The target was an odorant-binding protein from Endopterygota.

Target sequence: MSIVDENYESKCDDNGKNKLKICCQHCPSVILSPGAASHQSLEFELPFMRRKAETEDEKVEQIGHYWLVEDMYTFENVSFTKTVDNIKYLACADCEIGPIGYMDISTNKSYVALSRVMYKE

Starting nanobody sequence: EVQLVESGGGLVQPGGSLTLSCAASGFTISSFFLAWYRQAPGKKRELVAGIFSDGSLRYMDSVKGRFTISRDNAKNSVYLQMNSLRAEDTAVYYCAAINITEDSLRTYWGQGTLVTVSS

The predicted pose of the binder on its target:
């Protein structure tokens, strides 16, 4: 169990939405404004973080806490991979490091991993 | 250079009307999602109204029936008609253009125009 799993509630407002700006861990880019996304507990495997242009690695990490973004127009800044198995991976569009999460093409909902982003006031 | 320039803000009495305009330069708006956001002092920025490239509309609940967003691709502009204004509509209003490609989403912002509804 990660420290993020134990502390996710402190990142949420009264409606379960992100209190703080959700930002890239590697550059100053803002991914989501406060209140833009809702916490969701679900299990999904994400590849290890890498620059988007690099060859994909088969190594994955199972992550259990995500910011649900119901509408992709909510993103301030995001980049997408090509679709593989009904999934697009998400990355920071400025530095191109990711995956920070994934988008499910069948529902058009996006999920940003709590542990792969930074939080700023 | 990409620019969005808002205009039409000002002081208005409750129940009054204003039309906000946003002129885009350095790009054509035809494929963009265009939106108006607002931010009151001490509050988070919030989506007020949006218009997709296909003409589909989105409004926050508190402005439905009072505000109308429209776009004019030939004039490279987006508008917000605000009717039946209330004190709670007081805010800086920002024009936003969201460029969506196969590979990315990027938001461009104007500098904002102040709307004050006072009584």
């Amino acid at each position: 169990m990660s420290i993020v799993d134990e502390n996710y509630e402190s990142k949420c407002d009264d409606n379960g939405k992100n209190k703080l700006k959700i930002c890239c861990q590697h550059c100053p880019s803002v991914i989501l404004s406060p209140g833009a996304a809702s916490h969701q507990s679900l299990e999904f495997e994400l590849p290890f973080m890498r620059r988007k242009a690099e060859t994909e690695d088969e190594k994955v990490e199972q992550i259990g806490h995500y910011w649900l973004v119901e509408d992709m127009y909510t993103f301030e800044n995001v980049s997408f991979t090509k679709t593989v198995d009904n999934i697009k991976y998400l990355a920071c569009a400025d530095c191109e490091i990711g995956p920070i999460g994934y988008m499910d093409i069948s529902t058009n909902k996006s999920y940003v991993a709590l542990s792969r982003v930074m939080y700023k006031e | 250079e990409v620019q969005l320039v808002e205009s039409g803000g000002g002081l208005v009495q409750p129940g009054g009307s204003l039309t906000l305009s946003c002129a885009a330069s350095g790009f054509t708006i035809s494929s963009f999602f265009l939106a108006w956001y607002r931010q009151a002092p001490g509050k988070k920025r919030e989506l007020v109204a949006g218009i997709f490239s296909d003409g589909s509309l989105r409004y926050m609940d508190s402005v439905k029936g009072r505000f109308t967003i429209s776009r004019d691709n030939a004039k490279n502009s987006v508008y917000l008609q605000m009717n039946s204004l209330r004190a709670e509509d007081t805010a800086v209003y920002y024009c936003a253009a969201i460029n969506i490609t196969e590979d990315s989403l990027r938001t461009y912002w104007g500098q904002g125009t102040l709307v004050t509804v006072s009584s």

All structures and binding outcomes described here were computed, not measured.

The first variant carried D103E in the nanobody's CDR3 loop (residues are numbered sequentially along each chain). Asp103 had no contacts to describe, because the starting design could not be placed reliably on the target. In the D103E variant, the predicted interaction was strengthened, and it became the working design. Glu103 formed a backbone-to-backbone hydrogen bond with the target's Phe80. Since that bond uses no side chain, glutamate may have helped by favoring an extended backbone more than aspartate does.

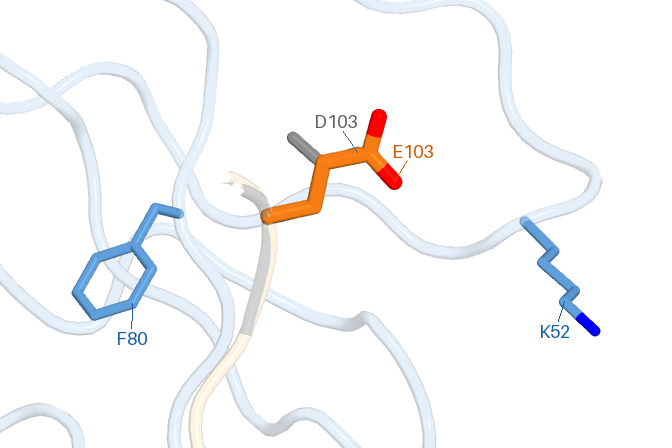
D103E, with the old side chain in gray, the new one in orange, and the target's Lys52 and Phe80 in blue. Throughout, dashed lines are the polar contacts of just the one model drawn; the description keeps to bonds found in a majority of the models.

Next came I98T, at a CDR3 isoleucine that only grazed the target's Tyr73. Predicted affinity showed no real departure from the working design, so Ile98 stayed. Threonine grazed the same ring, suggesting that this contact was too light for a smaller, more polar side chain to matter.

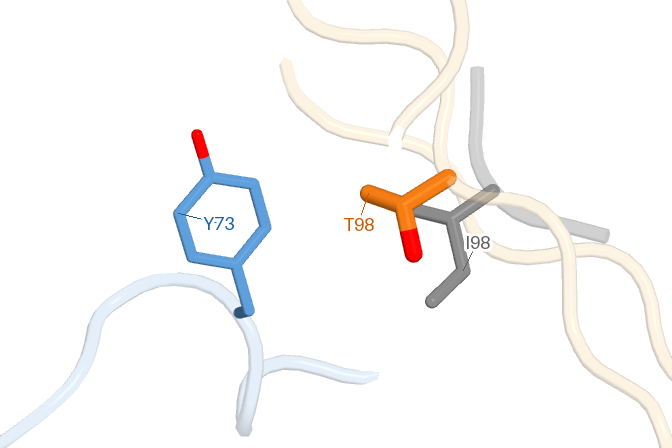
I98T beside the target's Tyr73.

N99H changed the neighboring asparagine, which had no lasting contact with the target. This variant's modelled binding was stronger than that of the working design, and the mutation was kept. His99 found no steady partner on the target either, so the contacts do not explain the gain.

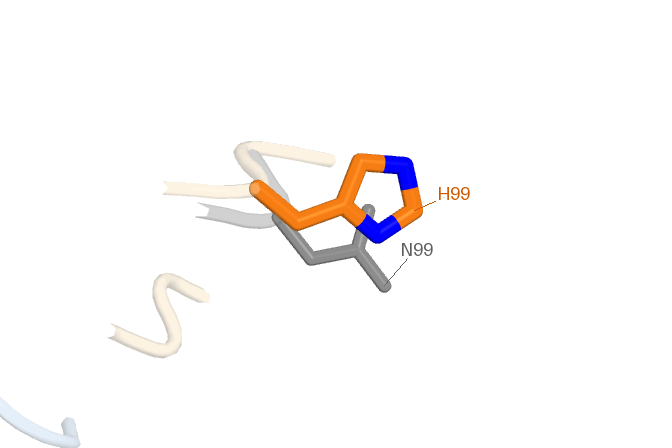
N99H, with no target residue near enough to be drawn.

T107H replaced a CDR3 threonine that hydrogen-bonded to the backbone of the target's Phe75 and Glu76 and rested against Glu76. The prediction was reduced binding, and Thr107 was retained. Histidine kept the bond to Phe75, the packing and the backbone-to-backbone bond with Glu76, but lost threonine's additional bond to the Glu76 backbone. The binder's Arg106 gained a hydrogen bond to the backbone of the target's Ala93, apparently too little to compensate for losing a well-placed hydroxyl.

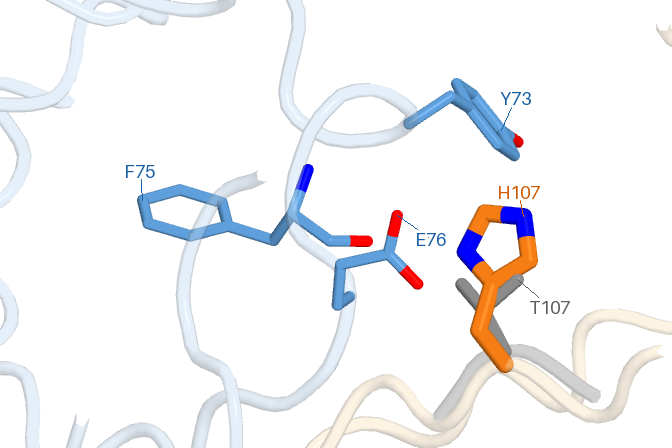
T107H with the target's Tyr73, Phe75 and Glu76.

E102Y put an aromatic ring in place of a CDR3 glutamate that brushed the target's Phe80 and Lys88. In this variant, the computed interaction was greatly weakened, and the mutation was dropped. The nanobody no longer had a dependable position on the target. Glutamate's faint contacts do not account for so large a loss, though its charge or its effect on loop shape may have mattered.

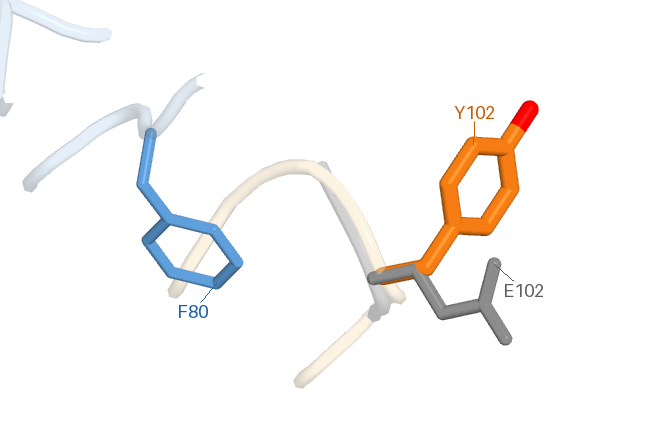
E102Y near the target's Phe80.

E103F returned to the binder's Glu103, whose backbone paired with that of the target's Phe80. Predicted affinity declined from the working design, which kept its glutamate. Phe103 made the same backbone bond, so the difference probably lay in the side chain, with a flexible, charged group suiting this spot better than a bulky ring.

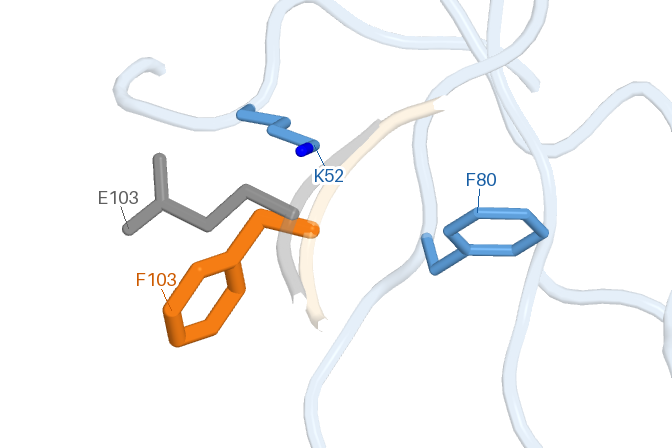
E103F with the target's Lys52 and Phe80.

Over in CDR2, F52R replaced a phenylalanine that lay against the target's Tyr73. Binding was predicted to be far weaker than that of the working design, and Phe52 stayed. No trustworthy bound arrangement emerged. A flexible, positively charged arginine was probably a poor substitute for contact between aromatic rings.

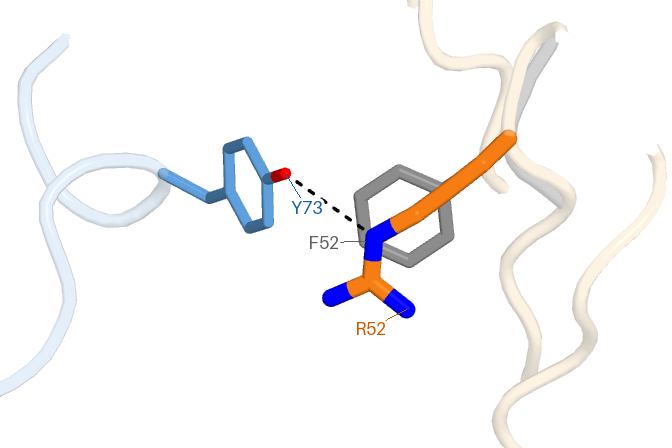
F52R beside the target's Tyr73.

I98V trimmed a carbon from the binder's Ile98, the residue in glancing contact with the target's Tyr73. The predicted call was essentially no effect on binding, and the working design was left alone. Valine settled more fully against Tyr73 without any evident benefit. Together with the threonine result, this suggested that position 98 tolerated modest changes among beta-branched side chains.

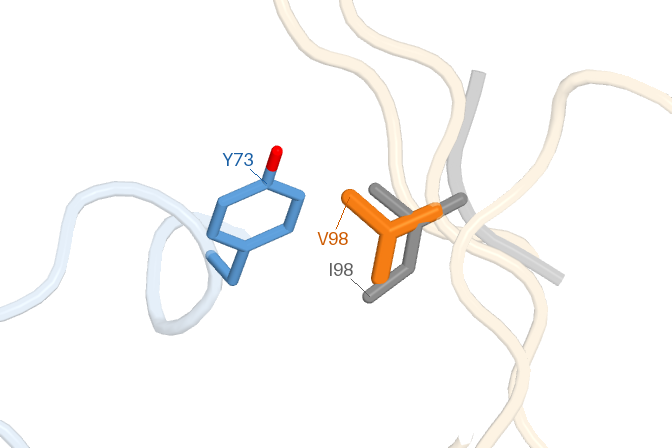
I98V beside the target's Tyr73.

L105E introduced a charge at a CDR3 leucine that nestled against the target's Met72, Phe75 and Phe80 while its backbone hydrogen-bonded to that of Val78. In the L105E variant, the modelled interaction was severely weakened, so leucine remained. The complex could not be modelled with confidence. The likely reason is the cost of pulling a carboxylate out of water and pressing it into a hydrophobic patch.

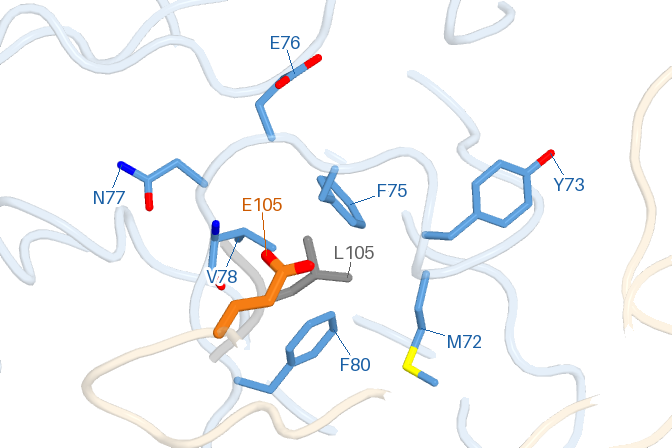
L105E among the target's Met72, Tyr73, Phe75, Glu76, Asn77, Val78 and Phe80.

One residue along, R106H altered an arginine that hydrogen-bonded to the target's Asn77 and formed a salt bridge with its Asp94. Predicted affinity fell steeply from the working design, and the variant was set aside. It had no reliable binding geometry. Histidine is shorter than arginine and mostly uncharged at neutral pH, so it probably could not maintain the salt bridge.

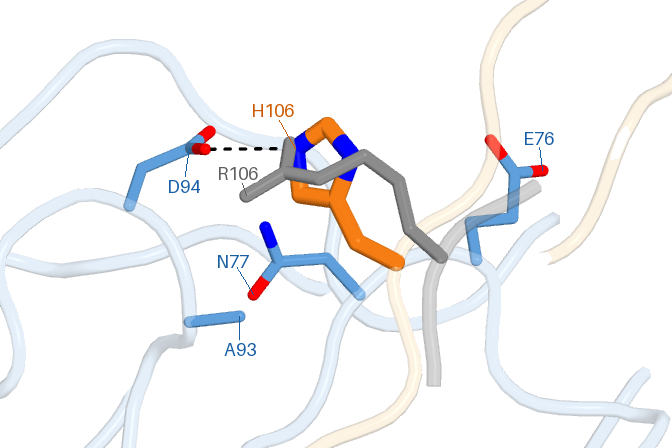
R106H with the target's Glu76, Asn77, Ala93 and Asp94.

R58S changed a CDR2 arginine that formed a salt bridge with the target's Asp71. This variant's computed binding was much weaker than that of the working design, and Arg58 was kept. The nanobody's placement became uncertain, plausibly because serine has neither the reach nor the charge to pair with that aspartate.

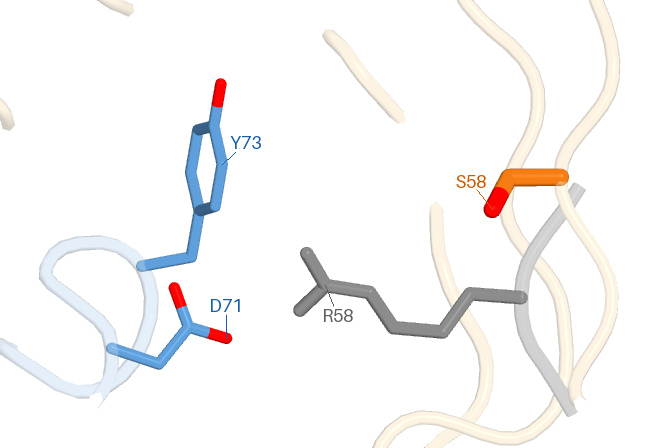
R58S with the target's Asp71 and Tyr73.

E103N put a short, neutral amide in place of Glu103, the binder's backbone partner for the target's Phe80. The prediction was sharply reduced binding, and glutamate stayed. Like the starting design with its aspartate, this variant had no convincing fit to the target. Aspartate and asparagine both favor extended strands less than glutamate or phenylalanine, which could explain why only the latter two showed the backbone bond.

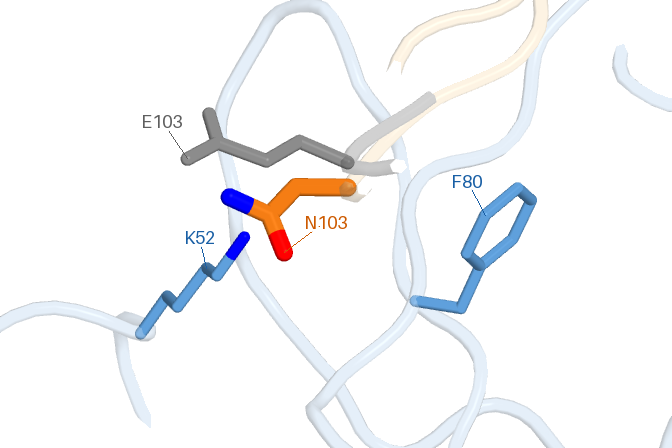
E103N with the target's Lys52 and Phe80.

R58T revisited the binder's arginine opposite the target's Asp71, this time exchanging that salt-bridging residue for threonine. The predicted interaction was greatly weakened, and the mutation was discarded. As with serine, no well-defined complex appeared, supporting the idea that a small hydroxyl side chain could not stand in for a long, positive one.

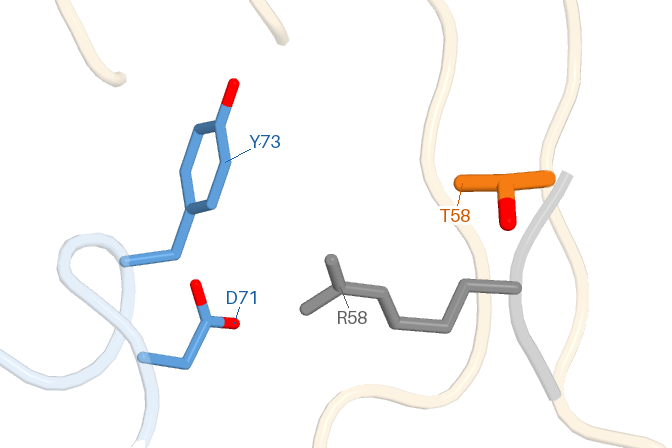
R58T with the target's Asp71 and Tyr73.

L105N swapped the leucine lying against the target's Met72, Phe75 and Phe80 for a polar residue of similar size. Modelled affinity showed a large decline, leaving the working design unchanged. Where the nanobody would sit was again unclear. Since neutral asparagine fared badly just as glutamate had, the shared problem was probably the loss of hydrophobic packing.

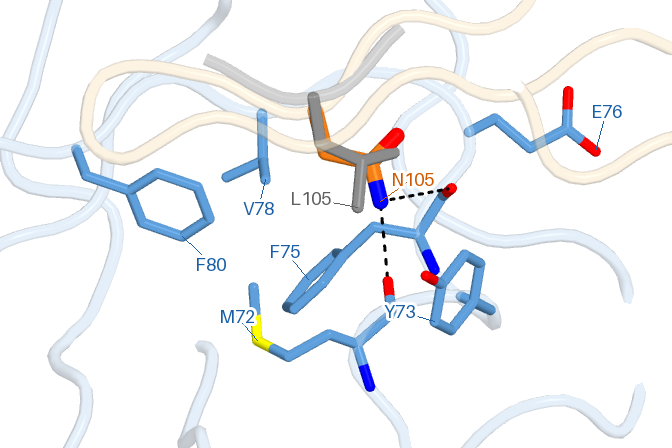
L105N among the target's Met72, Tyr73, Phe75, Glu76, Val78 and Phe80.

R106S shortened the CDR3 residue that reached the target's Asn77 and Asp94. Expected binding was far weaker than that of the working design, so Arg106 remained. No new contacts could be assigned with confidence. Serine and histidine together pointed to a need for arginine's length and positive charge.

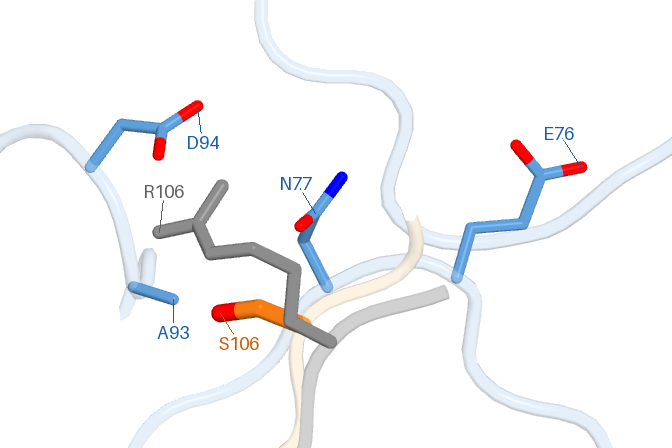
R106S with the target's Glu76, Asn77, Ala93 and Asp94.

I100L moved the branch point of a CDR3 side chain that leaned on the target's Tyr73. The predicted call was greatly enhanced binding, and this variant became the working design. Leu100 touched both Tyr73 and Phe80 of the target. The binder's Ile98 and Leu105 also closed in on Tyr73, while its Thr107 lost the hydrogen bond to the target's Phe75 backbone. Leucine and isoleucine are isomers, so the gain probably came from a shape that let the loop fit more snugly around the aromatic rings.

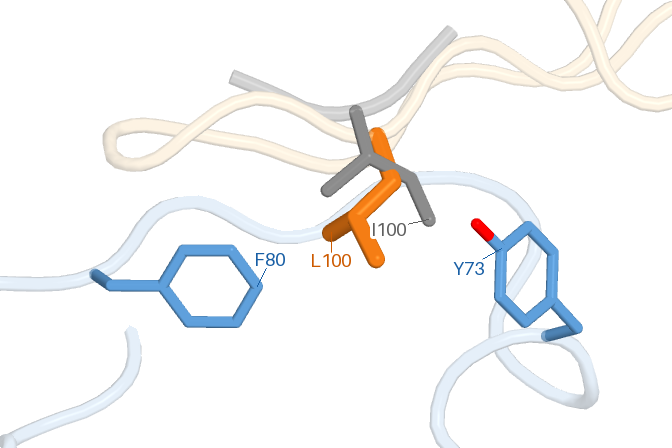
I100L with the target's Tyr73 and Phe80.

The best design overall combined D103E, N99H and I100L. It was predicted to bind far better than the starting nanobody, with a confidently modelled interface.

Final sequence: EVQLVESGGGLVQPGGSLTLSCAASGFTISSFFLAWYRQAPGKKRELVAGIFSDGSLRYMDSVKGRFTISRDNAKNSVYLQMNSLRAEDTAVYYCAAIHLTEESLRTYWGQGTLVTVSS

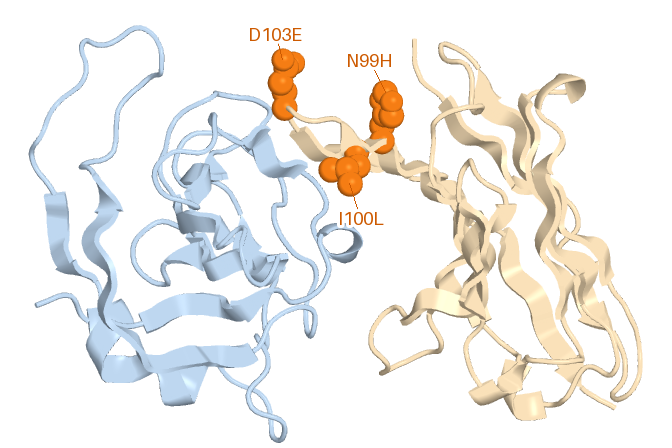
The final complex, with the target in pale blue, the binder in pale orange, and the side chains changed by D103E, N99H and I100L as orange spheres.

For this target, the predictions favor well-fitted hydrophobic side chains around its Tyr73 and the nearby Met72, Phe75 and Phe80. The binder's Phe33, Phe52, Ile98, Leu100 and Leu105 all gathered on Tyr73. Leucine was preferred at positions 100 and 105 and phenylalanine at 52, while position 98 also accepted valine or threonine.

They also favor a CDR3 that pairs backbone to backbone with the target, joining binder positions 103, 105 and 107 to Phe80, Val78 and Glu76, respectively. Of the residues tried, glutamate did best at 103 and threonine at 107. His99 and Glu102 were preferred in the binder too, for reasons their contacts did not reveal.

Around this core, the predictions favor long, positive side chains facing the target's acids, with Arg58 opposite Asp71 and Arg106 opposite Asp94. The nanobody's framework added salt bridges from Lys44 to the target's Asp13 and from Arg45 to its Glu76, which the binder's Trp109 also contacted, although none of these framework positions was varied.

The binder changes that the predictions argue against are polar or charged residues at 105, arginine at 52, short neutral replacements at 58 or 106, aspartate or asparagine at 103, and the ring-bearing side chains tried at 102, 103 and 107.